# Mutating a nanobody against a pyridoxamine 5'-phosphate oxidase family protein

The target is a pyridoxamine 5'-phosphate oxidase family protein from Bacillales.

Target sequence: MEPFDHWNIWKDVASQSFGFSFASVNPDGTPHVTPIGSLILSKDEPKGLYFQIFTSQMTRNLERNNRVCILAINSSKWFLLRSFLSRKFKTPPGVRLSGTVGEKRIATEDEIQSLKESLGLLGRFFKTGPGGLNIKYVREILFASVKPVYVGKLTKGLFE

Starting nanobody, numbered sequentially along the chain: QLQLQESGPGLVKPSETLSLTCTVSGGSYKYTRTFDGWIRQPPGKGLEWIGHISDSGNTDYEPSLENRVTISVDTSKNQFSLKLSSVTAADTAVYYCARLTFINEISHRGQGTLVTVSS

Predicted structure:
Amino acid sequence: MEPFDHWNIWKDVASQSFGFSFASVNPDGTPHVTPIGSLILSKDEPKGLYFQIFTSQMTRNLERNNRVCILAINSSKWFLLRSFLSRKFKTPPGVRLSGTVGEKRIATEDEIQSLKESLGLLGRFFKTGPGGLNIKYVREILFASVKPVYVGKLTKGLFE
Amino acid sequence: QLQLQESGPGLVKPSETLSLTCTVSGGSYKYTRTFDGWIRQPPGKGLEWIGHISDSGNTDYEPSLENRVTISVDTSKNQFSLKLSSVTAADTAVYYCARLTFINEISHRGQGTLVTVSS
């Protein structure tokens, strides 16, 4: 499925996720999954970015193979409650976003401010230096495909 | 700097529709993970979430209010609105527009506007 088709739907589904599972490829071809909380998405293009805070296996994997698949599950309690009471999801309860990760770069002030707004109270404690989370670097993601999460009859007829 | 400002009538008669507009200045980002929405504080009570809307128009509402509430966005005017129909005295509150996280935590809010439902 092309990510530009219905991007507003996929963006909104992903934006309601508590966290994101990033799948990357190890040197031996086996999968690796990294939990990432700092993904933010473009309003009008199938693009996103996340903040790279620490050196990790995912970072090493992406230098050899920049492909990623991101699982996002809508964690909204009212969405879940409404869907179970009506026995039907109005929108898919999750999405898999697949694409490629760009080079590490310095975050802009707008990107840092947007992340802080997205984190709420926790965003007020982010700063450079000892004892704080260092939100300095980002990597952009260009999405190439989308696969909705389906749950049997509860999602029957959605984007099939 | 993101600023949110409520506008609308402060007095509404019972059974009529409460209507408010929020004007948003600043805080427009290429990449984001927030929603805009409405919360209220009835006299002597805590904050109550009413609902939120994405920039594409997708809404989510407090279930007890869902049948009476409509939130709309006008991106060309940097505004979003609240309509709450069939009001009663129980709807008297200070109403705030806000930028909200996906768990409806307040990231930023306006100064608030008192709306009184009275004959």

Every structure and outcome here is a computed prediction, and none comes from measurement.

1. F35D puts a small, negatively charged aspartate in place of CDR1's Phe35, which rests against the target's Gln16. Is the binder predicted to be weaker or stronger? Weaker, so the starting design remains the parent, the design on which the next variant is built. Asp35 only grazes Gln16, and the binder's Asp60 loses a hydrogen bond to target Ser76, although a few contacts form elsewhere. Losing the ring may matter, as may bringing a negative charge near the target's Asp12.

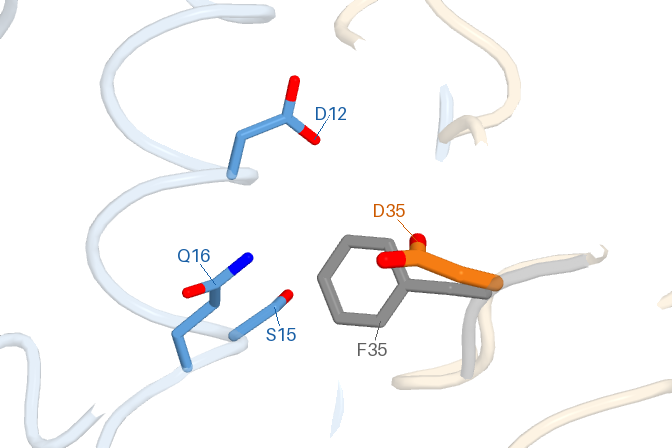
F35D, with the old side chain in gray, the new one in orange, and target residues Asp12, Ser15 and Gln16 in blue. In every panel, a dashed line is a polar contact in that particular model; a bond that most other predictions lack is treated as absent in the text.

2. T32I replaces a polar CDR1 threonine, whose backbone hydrogen-bonds to that of the target's Leu41, with a larger, nonpolar isoleucine. Where does the prediction fall: stronger binder, weaker binder or no change? Stronger binder, and this variant becomes the parent. Ile32 keeps the backbone bond and adds packing against target Lys43, while the binder's Arg33 trades a hydrogen bond to target Ser118 for one to the backbone of target Phe18. Both threonine and isoleucine are beta-branched and suit an extended backbone, and isoleucine may better cover the hydrocarbon part of the lysine in this parent.

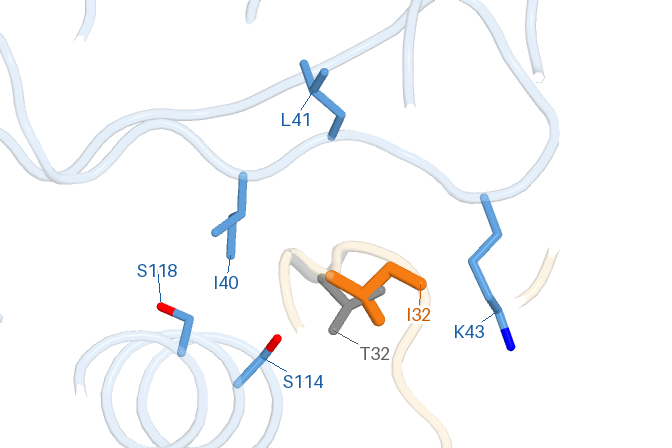
T32I with target residues Ile40, Leu41, Lys43, Ser114 and Ser118.

3. Y29K swaps a CDR1 tyrosine for lysine. Tyr29 lies along a target helix, touching Asp110, Gln113, Ser114 and Glu117 and hydrogen-bonding to the last, while its backbone bonds to target Lys43. Does the mutation improve predicted binding, or is it a liability? It is a serious liability, and the parent keeps Tyr29. Lys29 makes backbone hydrogen bonds to Lys43 and Asp110, but the ring's packing and the bond to Glu117 are gone. A flexible positive side chain apparently cannot replace a broad aromatic surface here, even beside acidic residues.

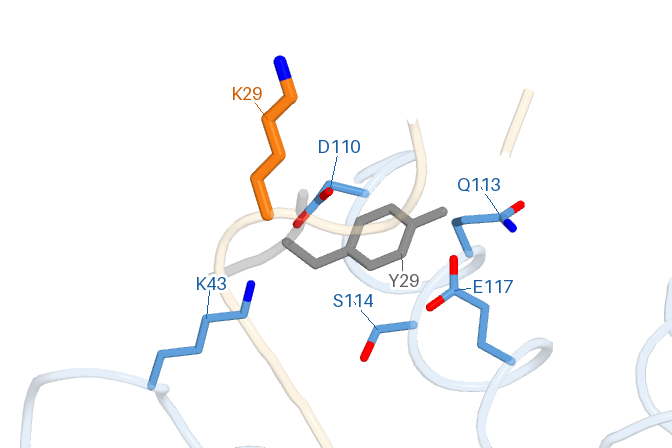
Y29K with target residues Lys43, Asp110, Gln113, Ser114 and Glu117.

4. F35T exchanges the CDR1 ring that touches target Gln16 for a small, uncharged threonine. Is it a predicted upgrade? No, more of a sidegrade, and Phe35 stays. Thr35 has no lasting contact with the target, while the binder's Phe102 gains a backbone hydrogen bond with target Ser118. The ring seems dispensable in this parent, which suggests that aspartate's charge contributes to the setback with F35D.

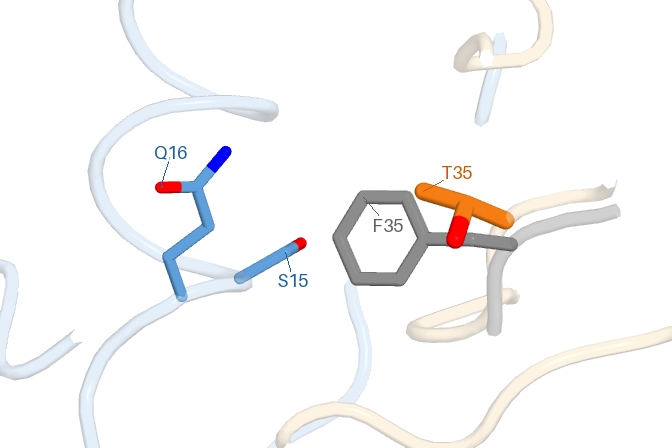
F35T with target residues Ser15 and Gln16.

5. F102G removes the side chain of CDR3's Phe102, which leans on the target's Phe18. What verdict describes the predicted effect on binding? Improvement, and the parent now carries T32I/F102G. Gly102 itself only brushes target Ser15, Gln16 and Ser76. However, the binder's Phe35 now reaches target Asp12 and Ser15, and its Arg33 hydrogen-bonds to the target backbone at Leu39 instead of Ser17 and Phe18. The benefit is probably indirect: a smaller, more flexible residue in CDR3 may let CDR1 settle better against the target.

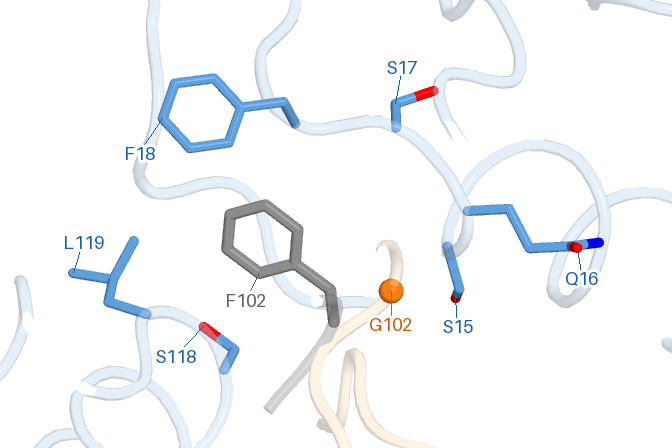
F102G with target residues Ser15, Gln16, Ser17, Phe18, Ser118 and Leu119.

6. R33T shortens CDR1's Arg33, which lies against the target's Ser15, Phe20 and Ser118 and hydrogen-bonds to its backbone at Gly37 and Leu39. Does modelled binding come out weaker or stronger? Far weaker, so Arg33 is kept. Thr33 makes no stable contact, and the binder's Tyr31 loses its contacts with target Lys47, Gly48 and Ser114. Arginine can deliver hydrogen-bond donors to distant backbone carbonyls, and threonine likely lacks the reach to anchor the loop that way.

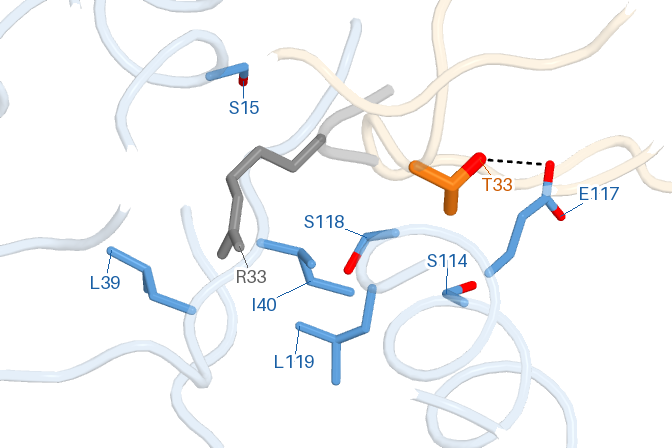
R33T with target residues including Ser15, Leu39, Ile40 and Ser118.

7. Y31T puts threonine in place of CDR1's Tyr31. The tyrosine nestles against target strand residues Ile40, Leu41, Ser42, Lys47, Gly48 and Leu49, and its backbone hydrogen-bonds to target Ser114. Is the variant computed to be a stronger binder, a weaker binder or unchanged? A much weaker binder, and it is set aside. It cannot be placed on the target reliably, so its contacts are unknown. A small side chain presumably leaves empty much of the space that the ring fills.

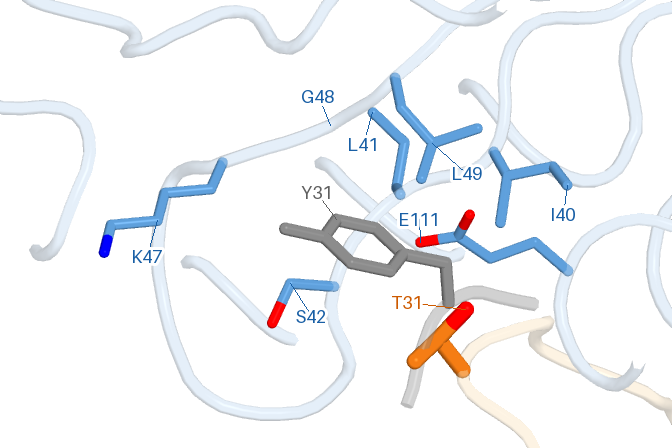
Y31T with target residues Ile40, Leu41, Ser42, Lys47, Gly48, Leu49 and Glu111.

8. Y61F takes the hydroxyl off CDR2's Tyr61, whose backbone hydrogen-bonds to the target's Arg82. Is this expected to help binding or hurt it? Neither; the prediction is neutral, and the parent is unchanged. Phe61 makes the same bond to Arg82. Because that contact uses the main chain, the hydroxyl probably contributes little to the interface.

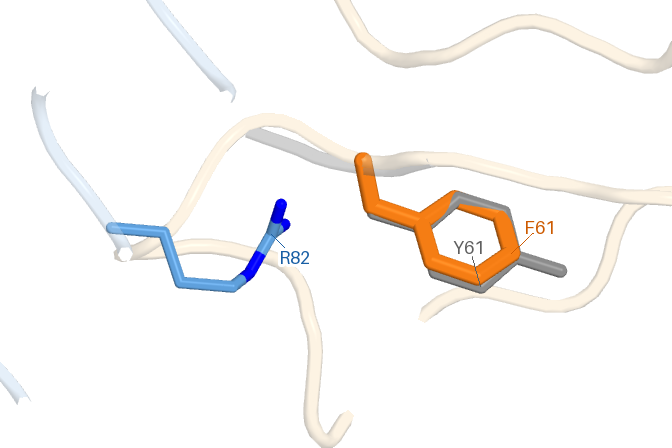
Y61F with target residue Arg82.

9. Y31L substitutes a branched, hydrophobic leucine for the CDR1 tyrosine that covers the target strands at Ile40 to Ser42 and Lys47 to Leu49. Is it an upgrade in predicted binding? No, a steep downgrade, and Tyr31 stays. As with threonine, no trustworthy bound arrangement emerges. Together the two variants suggest that hydrophobicity alone is not enough, and that the site depends on tyrosine's length, flat ring or hydroxyl, though they do not reveal which.

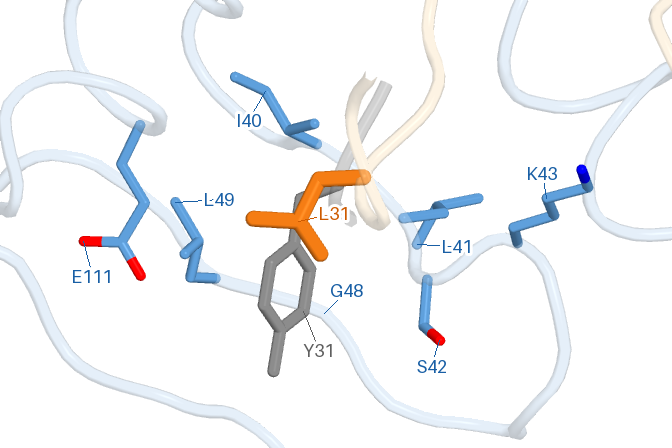
Y31L with target residues Ile40, Leu41, Ser42, Lys43, Gly48, Leu49 and Glu111.

10. K30E reverses the charge of CDR1's Lys30, which pairs backbone to backbone with the target's Lys43. What is the computed effect on binding? None, and the mutation is not carried forward. Glu30 keeps the backbone bond and adds a salt bridge to target Lys47. Salt bridges exposed to water often yield little, because both charges are already well solvated, and that may be the case here.

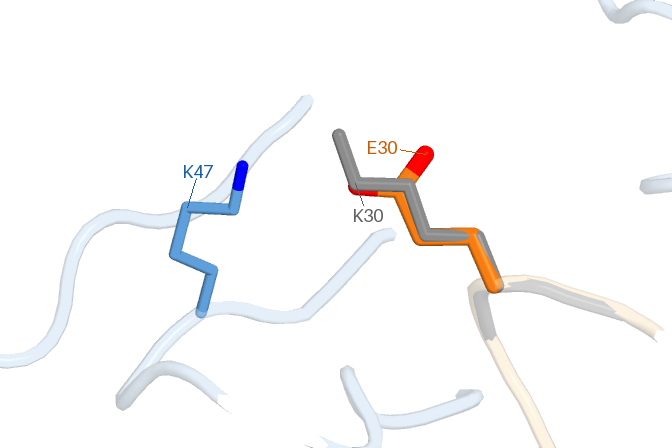
K30E with target residue Lys47.

11. F35N places a small, polar asparagine at CDR1's position 35, where the parent's phenylalanine now spans target Asp12, Ser15 and Gln16. Weaker or stronger: how is this binder predicted to fare? Much weaker, so Phe35 is retained. Asn35 finds no consistent partner on the target, and the binder's Glu66 loses its salt bridge to target Lys90. The contrast with the neutral F35T may arise because the ring covers more of the target helix after F102G, leaving more to lose. Both the substitute and the parent differ, however, so that explanation is tentative.

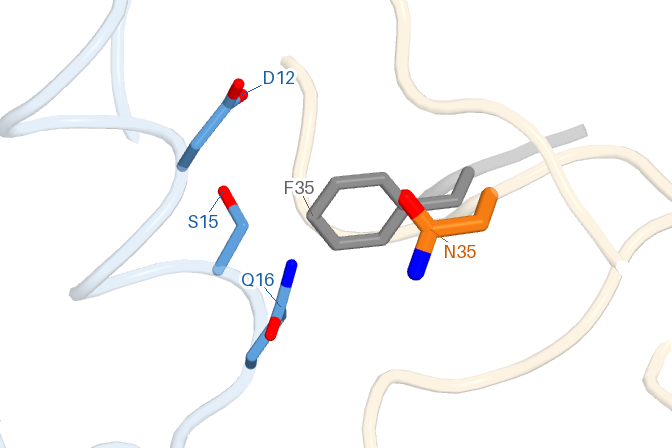
F35N with target residues Asp12, Ser15 and Gln16.

12. T101V swaps a hydroxyl for a methyl group on CDR3's Thr101, which sits against the target's Ser118. Which bin fits the prediction: stronger, weaker or no change? Weaker, by a wide margin, and Thr101 stays. Val101 still touches Ser118, so its own contacts do not explain the drop. Elsewhere, binder Tyr29 loses its hydrogen bond to target Glu117, binder Tyr31 loses contact with target Lys47, and binder Arg33 shifts along the target backbone from Leu39 to Ser17 and Phe18. The hydroxyl may help hold the loops in a favorable arrangement.

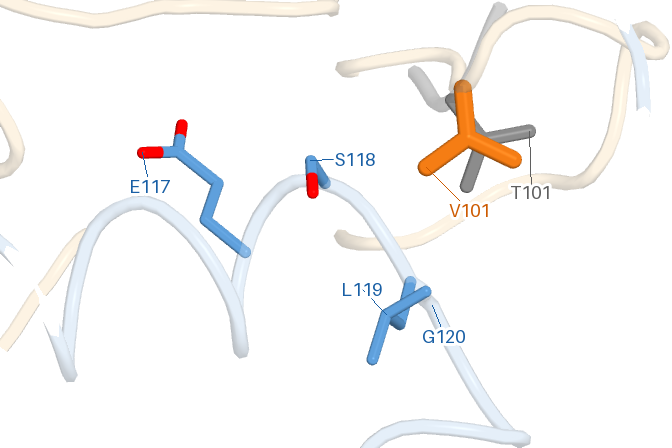
T101V with target residues Glu117, Ser118, Leu119 and Gly120.

13. K30N gives CDR1 a neutral asparagine in place of Lys30, whose contact is a main-chain hydrogen bond with target Lys43. Does it improve modelled binding, or is it a liability? Neither, and the parent keeps its lysine. Asn30 preserves the same bond. With positive, negative and neutral side chains all faring alike, this position appears to work mainly through its backbone.

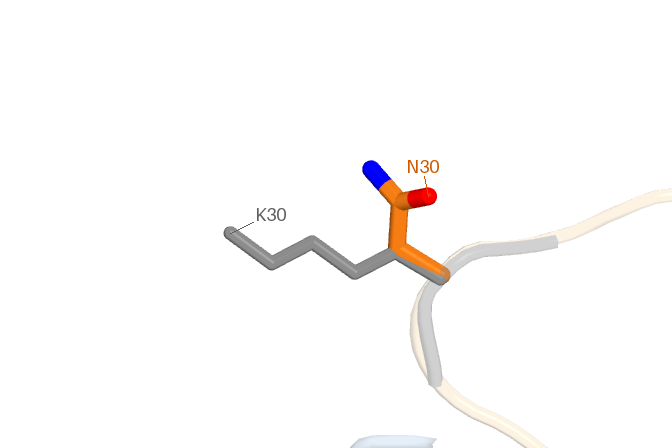
K30N, with no target residue near enough to be drawn.

14. I32T restores the original threonine in CDR1, where Ile32 pairs with the backbone of target Leu41 and presses against target Lys43. Is the reversion a predicted upgrade? No, it is about even, so Ile32 is kept. Thr32 retains the backbone bond and trades the Lys43 packing for a hydrogen bond to target Ser114, while binder Arg33 regains its backbone bond to target Ser118. These polar contacts may offset the lost packing. Isoleucine's earlier advantage seems to depend on context, since it is no longer evident with Gly102 present.

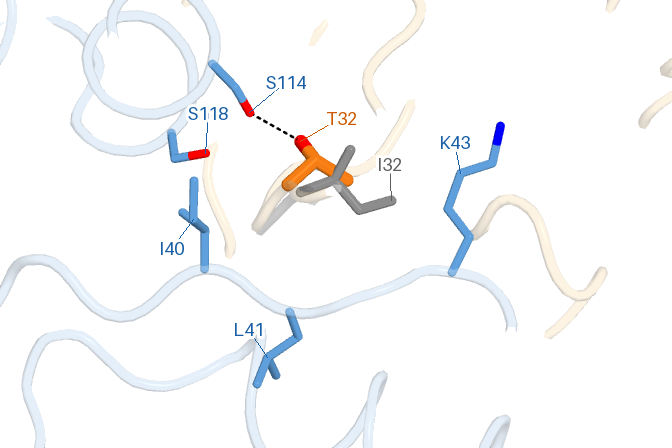
I32T with target residues Ile40, Leu41, Lys43, Ser114 and Ser118.

15. G102S adds a small polar side chain to CDR3's Gly102, which only skims the target's Ser15, Gln16 and Ser76. What verdict sums up the predicted change in binding? None, and Gly102 remains. Ser102 rests on Gln16 and hydrogen-bonds to the backbone of target Ser17, but the binder's Phe35 loses contact with target Asp12. The gains and losses may cancel. Since serine does about as well as glycine, small size seems more important here than glycine's unusual flexibility.

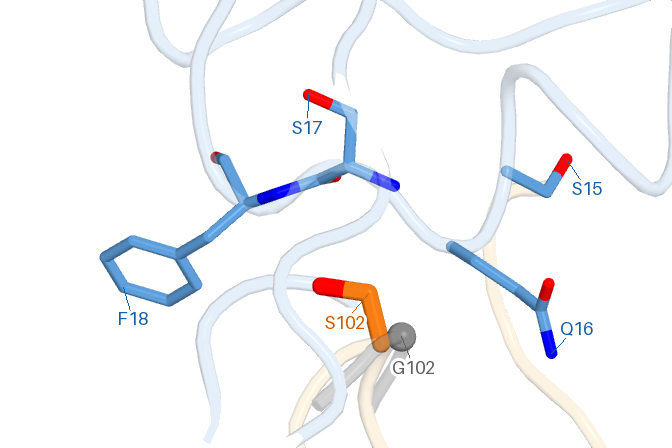
G102S with target residues Ser15, Gln16, Ser17 and Phe18.

The best design overall carries T32I/F102G. It is predicted to bind far better than the starting nanobody, and its interface is modelled with confidence.

Final sequence: QLQLQESGPGLVKPSETLSLTCTVSGGSYKYIRTFDGWIRQPPGKGLEWIGHISDSGNTDYEPSLENRVTISVDTSKNQFSLKLSSVTAADTAVYYCARLTGINEISHRGQGTLVTVSS

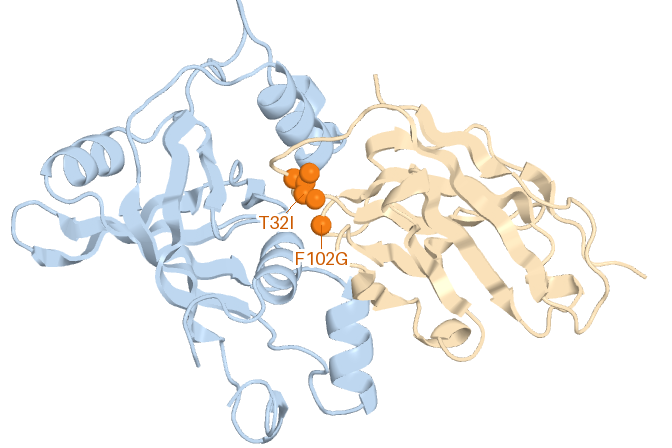
The whole final complex, with the target in pale blue, the binder in pale orange and the T32I/F102G changes as orange spheres.

For this target, the predictions favor a binder anchored through CDR1. Its backbone at positions 30 and 32 pairs with the target's Lys43 and Leu41, while large side chains cover the surrounding surface. The binder is best served by tyrosine at 29 against the helix bearing target Glu117, tyrosine at 31 against the target strands, and a long, hydrogen-bonding arginine at 33 that reaches the target backbone. Phenylalanine is the safest choice at 35, particularly alongside Gly102. In CDR3, the predictions favor threonine's hydroxyl at 101 and a small residue, glycine or serine, at 102.

The binder has more freedom where its backbone makes the contact: position 30 accepts lysine, glutamate or asparagine, 61 accepts tyrosine or phenylalanine, and 32 accepts isoleucine or threonine once Gly102 is in place. The predictions argue against shrinking the CDR1 anchors, trading their rings for charges, putting valine at 101 or keeping a bulky ring at 102. An added salt bridge or hydrogen bond does not by itself ensure better predicted binding, so judge each mutation by what happens across the whole interface.